Tuning a nanobody against a Paracoccus carph-isopro domain protein

The target is a carph-isopro domain-containing protein from Paracoccus, possibly just one domain of it.

Target sequence: MTYAHRIIQKFGGVRAAAAACRKAPSTVQGWKDRGSIPDAEKPLVLAAAIRNGIAISRDDFWPIDSTTSEDAA

Starting nanobody: QVQLVESGGGLVQAGDSLRLSCAASGRTDSLDRMGWFRQAPGKERERVASIDLRTGSTDYADSVKGRFTISRDNAKRTLYLQMNTLKPEDTAVYYCAAFDIFLRNYWGQGTQVTVSS

The two are predicted to dock like this:
Amino acid sequence: MTYAHRIIQKFGGVRAAAAACRKAPSTVQGWKDRGSIPDAEKPLVLAAAIRNGIAISRDDFWPIDSTTSEDAA
Amino acid sequence: QVQLVESGGGLVQAGDSLRLSCAASGRTDSLDRMGWFRQAPGKERERVASIDLRTGSTDYADSVKGRFTISRDNAKRTLYLQMNTLKPEDTAVYYCAAFDIFLRNYWGQGTQVTVSS
């Protein structure tokens, strides 16, 4: 599971992430499909996570999760 | 804007040691984390070790704990990976990576490490 996919899951899926980030669902689906969030969007995604109390930190954007992540906690 | 150049890879025998270097150049003042990743043929890239450049805190994959040591030379902006007691399963292309305060990722081109039994 890519870092982008894992971040989107923490929001609750593509539509929930899109709502939180104030983006079209198709834009967020593109991030999930590519496994990558554009550099310009990363600070906005982090800010959205903070506003919504989602446990996402700067370290979640470090691309160490190119393998499948099994732990949601 | 940041360039990473790895060196020190090669062919060694099981049990040997090897030291990788990663020279960082460009606008390195904004970097806040660096690390080593590796990718073996037919496998996904995996994190080997990382260091927080502000605190010095290190983290290692379980498969390398006690054998590998990440360190840095602050004056030269050089990251090192000391690899001791090498095993054939350590065979991979090793990549230096960096992460800046703007969440941008930078990668080197990689250096091959081959450990024969």

The starting design sits against helical target residues, including Asp39, Lys42, Arg58, Asp59 and Phe61, and the loop carrying Trp62 and Pro63. From the binder's CDR1, Asp32 and Arg33 form salt bridges with target Arg58 and Asp59, respectively. CDR3 supplies much of the packing, while framework residues Phe37 and Trp107 rest on the target loop.

All structures and outcomes here come from computation, with no affinity ever measured. Numbering is sequential along each chain rather than by an antibody scheme, and every mutation is in the binder.

1. Asp32His replaces the CDR1 partner in the salt bridge with target Arg58. Predicted affinity is lower than for the starting design, which remains the running best. His32 hydrogen bonds to target Asp59 instead, probably a poor trade for a charge pair.

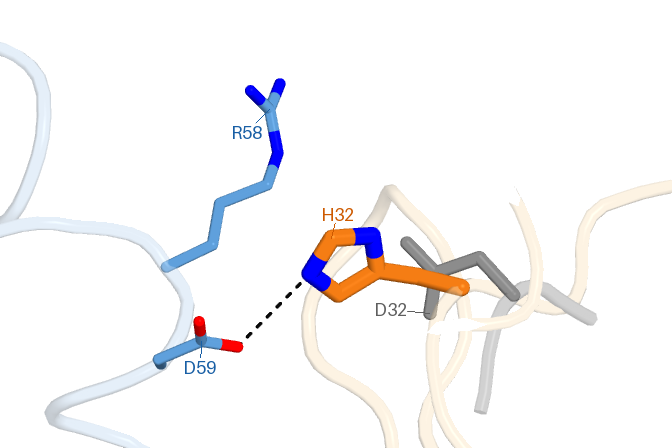
Asp32His beside target Arg58 and Asp59, with the old side chain gray, the new one orange and target residues blue. Throughout, dashed lines are the polar contacts of just the one model drawn; the text follows the consensus of the predictions, so the two can differ.

2. Phe99Arg, Ile101Tyr and Arg104Ser come together in CDR3. Phe99 packs on target Arg58, Phe61 and Trp62, Ile101 makes a backbone hydrogen bond to Arg58, and Arg104 lies against Asp39. This design is more likely to bind, by the model, and becomes the running best. Arg99 still packs on Trp62 and hydrogen bonds to the backbone of Arg58, despite their like charges. Tyr101 and Ser104 keep their predecessors' contacts, and binder Leu103 reaches target Leu46. The new hydrogen bond may help, but no single mutation can take the credit.

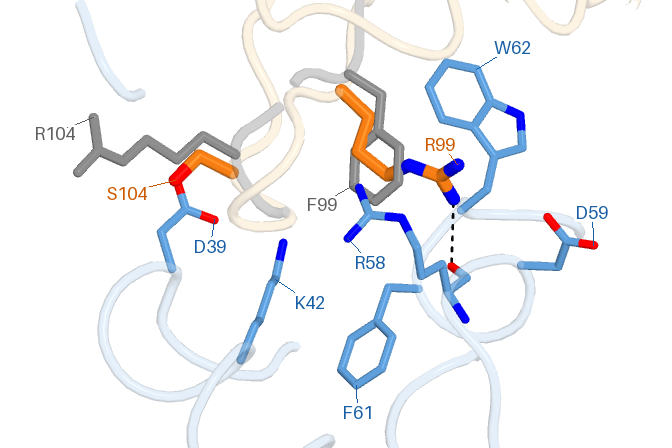
Phe99Arg and Arg104Ser with target Asp39, Lys42, Arg58, Asp59, Phe61 and Trp62.

3. Asp32Thr puts a small neutral side chain in place of the acid paired with target Arg58. Predicted affinity is far lower, and the model cannot place the binder with confidence. The likely cause is the missing negative charge.

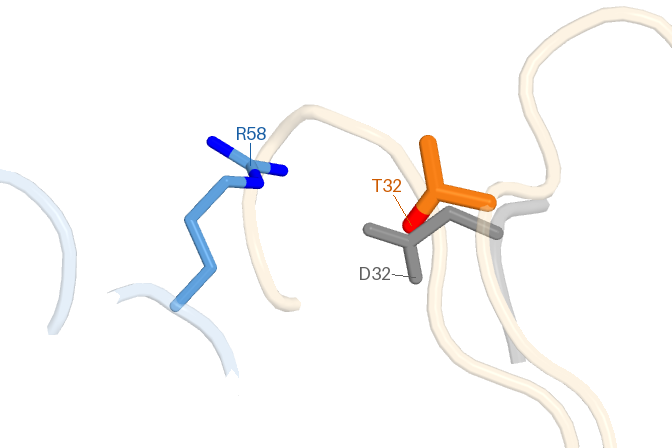
Asp32Thr next to target Arg58.

4. Asn105Ser shortens a CDR3 residue that only grazes the target around Asp39, Lys42 and Pro63. Predicted affinity is about unchanged, and the running best keeps Asn105. Ser105 gains a backbone hydrogen bond to Asp39 and a hydrogen bond to Lys42, which apparently bring no net benefit here.

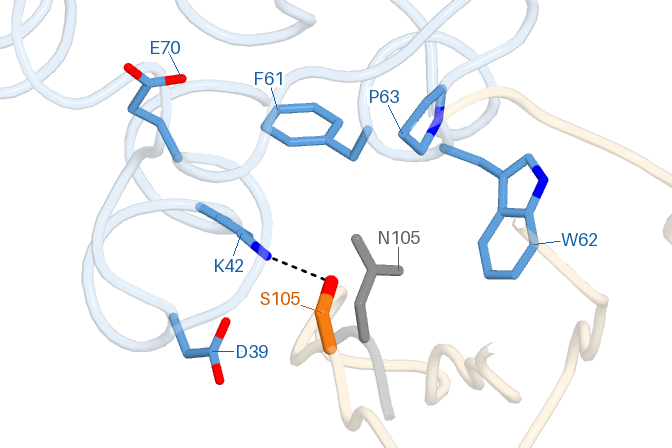
Asn105Ser among target Asp39, Lys42, Phe61, Trp62, Pro63 and Glu70.

5. Ser50Phe and Arg54Ile in CDR2 accompany Asp100Tyr in CDR3. Ser50 touches target Trp62, Arg54 sits near the similarly charged Arg58, and Asp100 makes a backbone hydrogen bond to that arginine. By the model, this design is much less likely to bind. No reliable pose emerges. The added rings may crowd the interface, though the individual effects cannot be separated.

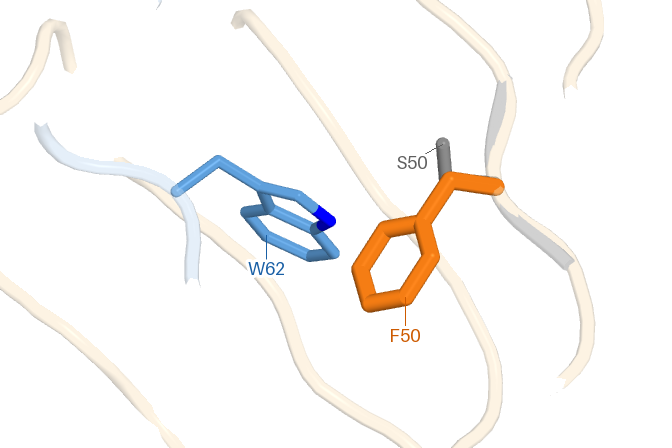
Ser50Phe by target Trp62, with the variant laid onto the earlier design's pose.

6. This design combines Arg33Lys, Arg99His and Tyr101Phe. Binder Arg33 pairs with target Asp59, Arg99 and Tyr101 hydrogen bond to Arg58, and both binder arginines pack on Trp62. Predicted affinity comes out lower. Lys33 preserves the old contacts and Phe101 adds packing on Arg58, but His99 keeps only the Trp62 contact. Its lost hydrogen bond is a plausible cost, as is binder Asp52 now sitting near target Asp59.

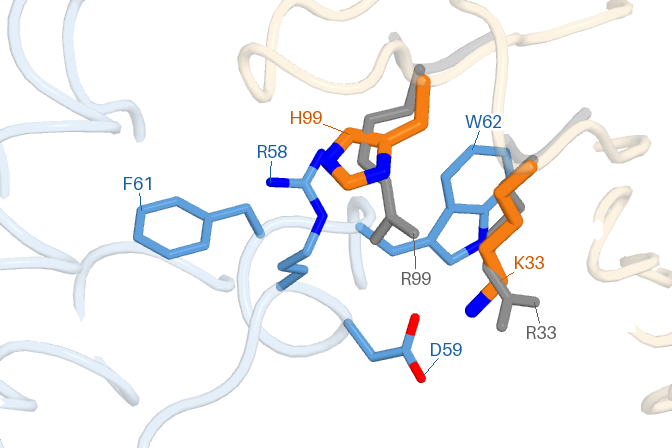
Arg99His and Arg33Lys with target Arg58, Asp59, Phe61 and Trp62.

7. Arg33Lys now comes alone, at the position that pairs with target Asp59 and packs on Trp62. Predicted affinity is higher, making this the running best. Lys33 holds the same contacts, and binder Arg99 gains its own salt bridge to Asp59. The slimmer lysine may leave room for both to share the acid, which also suggests that design 6 suffered from its other mutations.

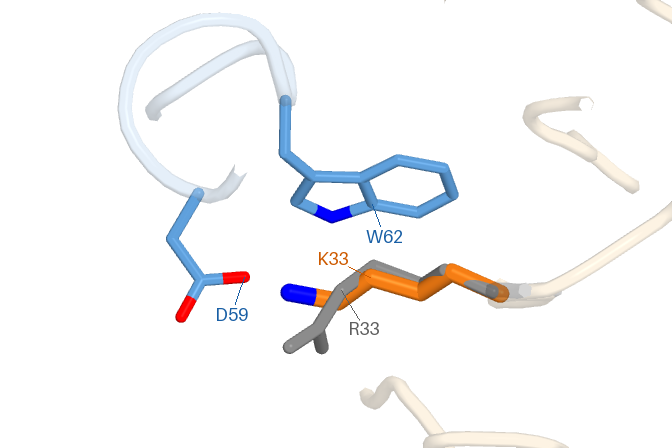
Arg33Lys beside target Asp59 and Trp62.

8. Gly35Ser adds a side chain to a CDR1 position that just brushes target Trp62. The result is less likely to bind, by the model. Ser35 hardly touches Trp62 either, but binder Phe37 slides from target Pro63 to Ile64, and Ser50 loses Trp62. Even a small side chain seems to disturb how the target loop is seated.

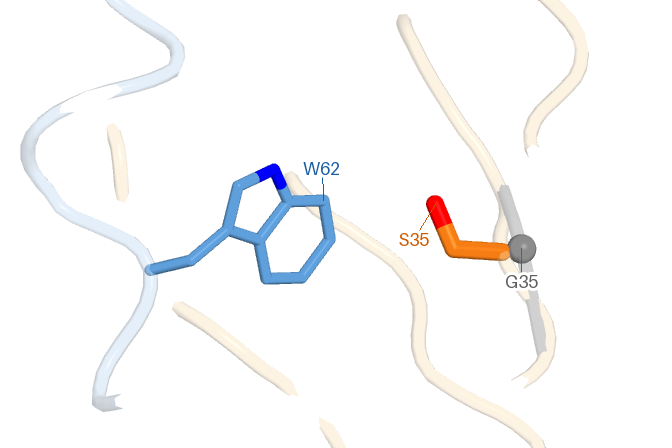
Gly35Ser near target Trp62, with the old binder laid onto the new pose.

9. Asp32Asn, Arg99Asn and Ser104Ala are next. Asp32 pairs with target Arg58, Arg99 engages Arg58, Asp59 and Trp62, and Ser104 rests on Asp39. Predicted affinity is much lower. Asn32 finds no stable partner and Asn99 retains only Trp62, while Ala104 still touches Asp39. The lost salt bridges probably account for much of the drop.

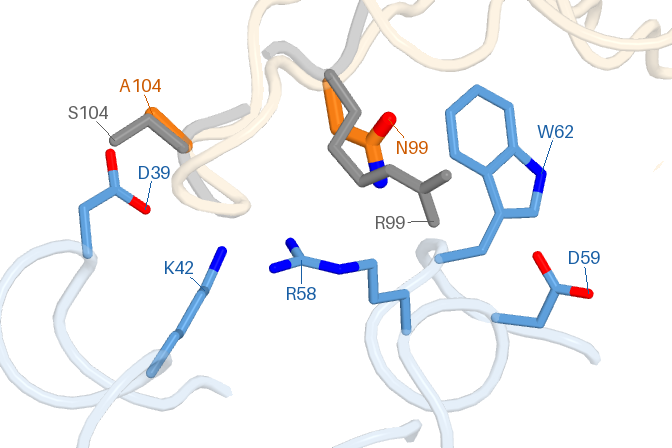
Arg99Asn and Ser104Ala with target Asp39, Lys42, Arg58, Asp59 and Trp62.

10. Ser50Ala, Asp100Asn and Leu103Asp arrive together. Ser50 touches target Trp62, and Asp100 bonds to Arg58 through its backbone. Leu103 packs among Lys42, Leu46, Arg58 and Phe61, with a backbone hydrogen bond to Lys42. The model rates this design far less likely to bind and offers no trustworthy pose. A charge in the leucine's greasy niche is one suspect among the three mutations.

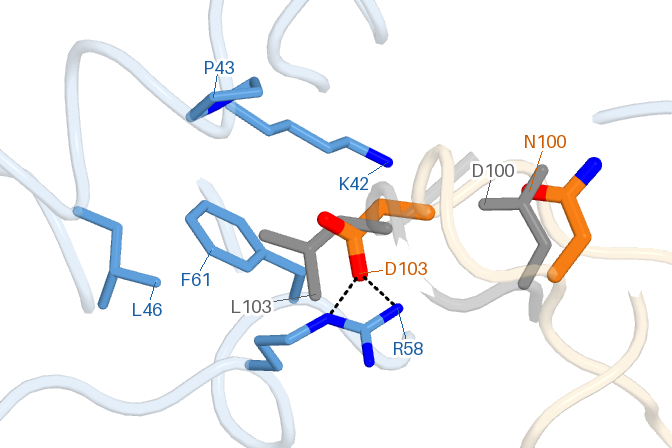
Leu103Asp and Asp100Asn with target Lys42, Pro43, Leu46, Arg58 and Phe61.

11. Asn105Thr changes a residue that, in the running best, hydrogen bonds to target Asp71. Predicted affinity is higher, and the mutation is kept. Thr105 makes a backbone hydrogen bond to Asp39 and a hydrogen bond to Lys42. Serine makes those too in design 4, so the bonds alone do not explain the gain. Threonine's branching may steady the backbone, or the Lys33 background may matter.

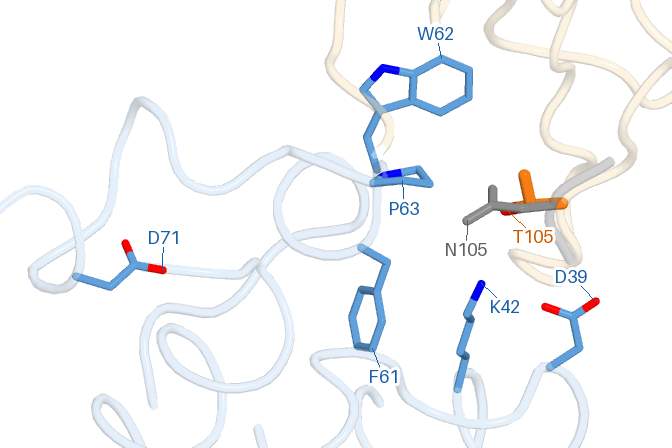
Asn105Thr among target Asp39, Lys42, Phe61, Trp62, Pro63 and Asp71.

12. Gly35Pro joins Asp100Asn and Tyr101Lys. Gly35 skims target Trp62, and the other two residues make backbone hydrogen bonds to Arg58. Binding is less likely, by the model. Those bonds survive and Pro35 packs on Trp62, but the pose shifts: binder Lys33 and Ser50 lose Trp62, and Phe37 trades Pro63 for Ile64. The resemblance to design 8 points to position 35, although the added positive charge near Arg58 could contribute.

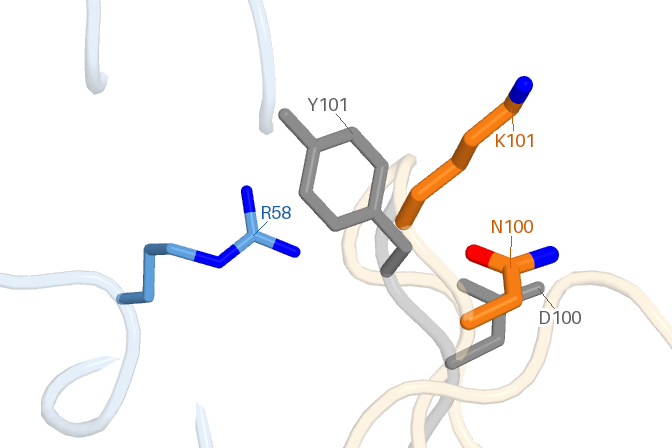
Tyr101Lys and Asp100Asn beside target Arg58.

13. Ser50Asp places an acid at the CDR2 position that packs on target Trp62. The design is more likely to bind, by the model, and takes over as the running best. Asp50 keeps the packing and adds a hydrogen bond to Trp62, while binder Arg47 now touches target Ile64. A carboxylate is a good acceptor for the indole NH, so it probably helps hold the ring in place.

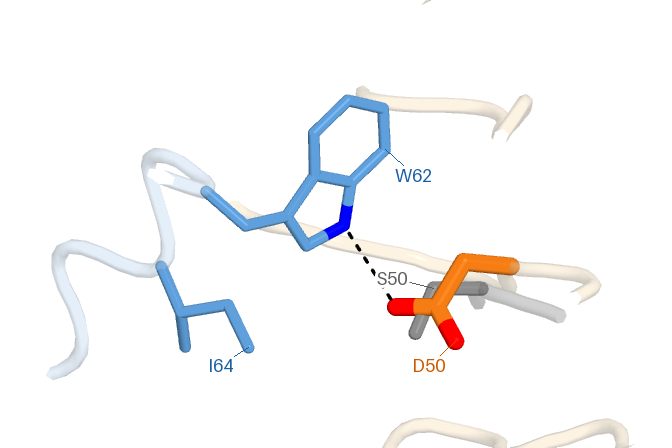
Ser50Asp with target Trp62 and Ile64.

14. Leu103Asp, by itself, replaces the leucine nestled among target Lys42, Leu46, Arg58 and Phe61. Predicted affinity is far lower. Asp103 forms a salt bridge with Arg58 but gives up Leu46 and Phe61, and binder Arg99, Tyr101 and Thr105 each lose a hydrogen bond. The charge pair apparently cannot replace the hydrophobic packing that positions CDR3.

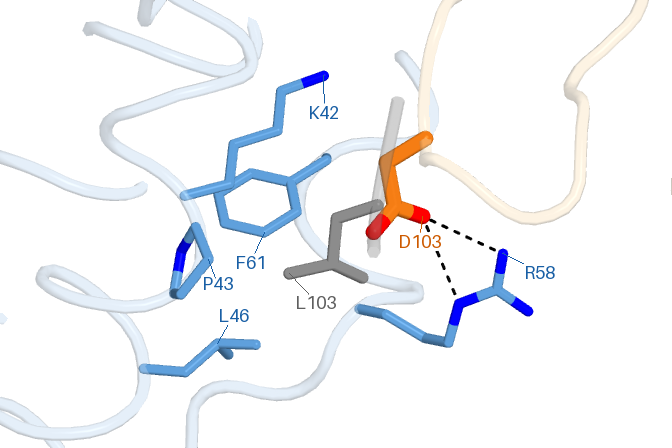
Leu103Asp among target Lys42, Pro43, Leu46, Arg58 and Phe61.

15. Lys33Leu, Asp100Tyr and Ser104Gly span CDR1 and CDR3. Lys33 contacts target Asp59 and Trp62, Asp100 bonds to Arg58 through its backbone, and Ser104 touches Asp39. This combination is much less likely to bind, by the model, and its pose is left unresolved. Leucine cannot pair with Asp59, which may be part of the reason, and Asp100Tyr is shared with design 5.

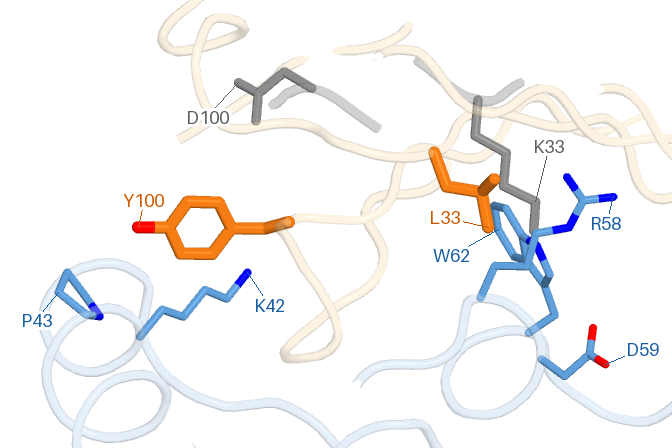
Lys33Leu and Asp100Tyr with target Lys42, Pro43, Arg58, Asp59 and Trp62.

16. Leu103Phe enlarges the side chain packed against target Lys42, Leu46, Arg58 and Phe61. Predicted affinity falls sharply. Phe103 keeps those contacts and adds Pro43, while binder Ser104 loses Asp39. The contacts do not explain so large a drop, though the ring may simply fit the niche poorly.

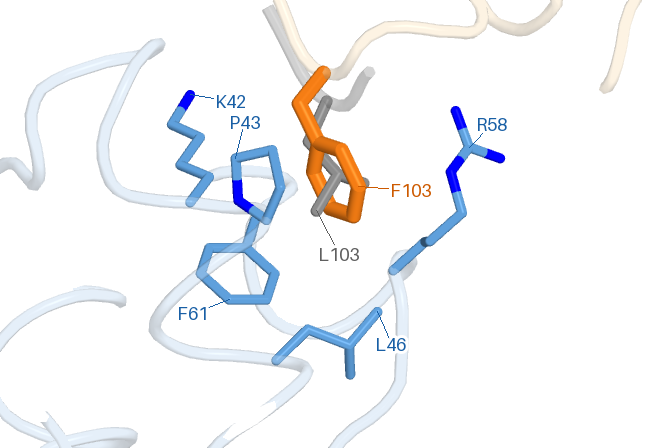
Leu103Phe among target Lys42, Pro43, Leu46, Arg58 and Phe61.

17. Gly35Val puts a branched hydrophobic residue where glycine scarcely meets target Trp62. The model gives a lower predicted affinity. Val35 packs on Trp62, but binder Asp50 loses its hydrogen bond to that ring, and Phe37 again moves from Pro63 to Ile64. The target loop probably needs the space that glycine leaves.

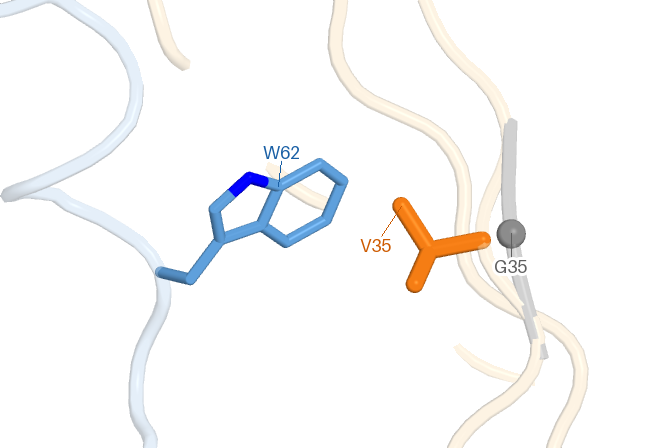
Gly35Val near target Trp62, with the old binder laid onto the new pose.

18. Arg99Leu, Tyr101Arg and Thr105Ile all alter CDR3. Arg99 engages target Arg58, Asp59 and Trp62, Tyr101 bonds to Arg58 through its backbone, and Thr105 bonds to Asp39 and Lys42. By the model, binding is far less likely. Arg101 keeps the backbone bond, but Leu99 only packs on Trp62, and Ile105 only on Trp62 and Pro63. Trading polar links for packing is the likely cost.

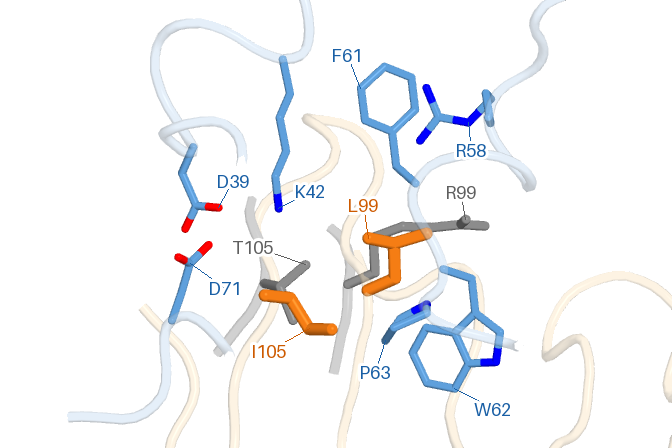
Thr105Ile and Arg99Leu with target Asp39, Lys42, Arg58, Phe61, Trp62, Pro63 and Asp71.

The overall best is design 13, carrying Arg33Lys, Ser50Asp, Phe99Arg, Ile101Tyr, Arg104Ser and Asn105Thr. Its predicted affinity is far higher than that of the starting design, and its interface is modelled with confidence.

Final sequence: QVQLVESGGGLVQAGDSLRLSCAASGRTDSLDKMGWFRQAPGKERERVADIDLRTGSTDYADSVKGRFTISRDNAKRTLYLQMNTLKPEDTAVYYCAARDYFLSTYWGQGTQVTVSS

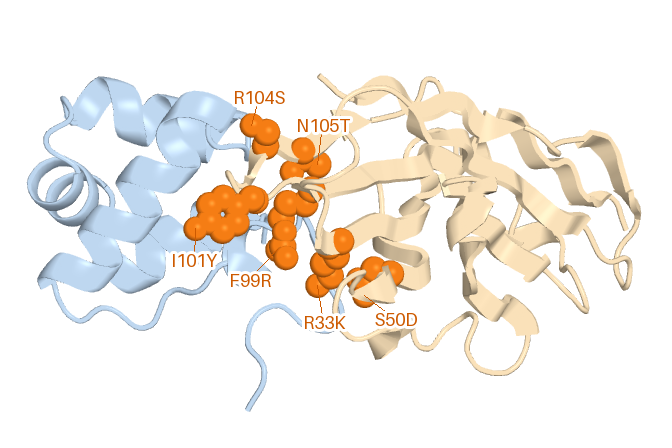
The whole final complex, with the target pale blue, the binder pale orange and side chains that differ from the start as orange spheres.

For this target, the predictions favor complementary charges at its Arg58 and Asp59: aspartate at binder position 32 for the former, and lysine at 33 with arginine at 99 for the latter, although Arg99 is never tested alone. Around target Trp62, they favor a hydrogen-bonding aspartate at 50 and glycine at 35, with binder Phe37 and Trp107 resting on Pro63. Leucine at 103 suits the niche by target Leu46 and Phe61, and threonine at 105 suits Asp39 and Lys42. Binder positions 100 and 101 hold Arg58 through their backbones, and their side-chain preferences are less clear.

The predictions argue against removing the charge at 32, adding a side chain at 35, or swapping Leu103 for an acid or an aromatic ring. A new contact is no guarantee of higher predicted affinity, especially when it displaces its neighbors.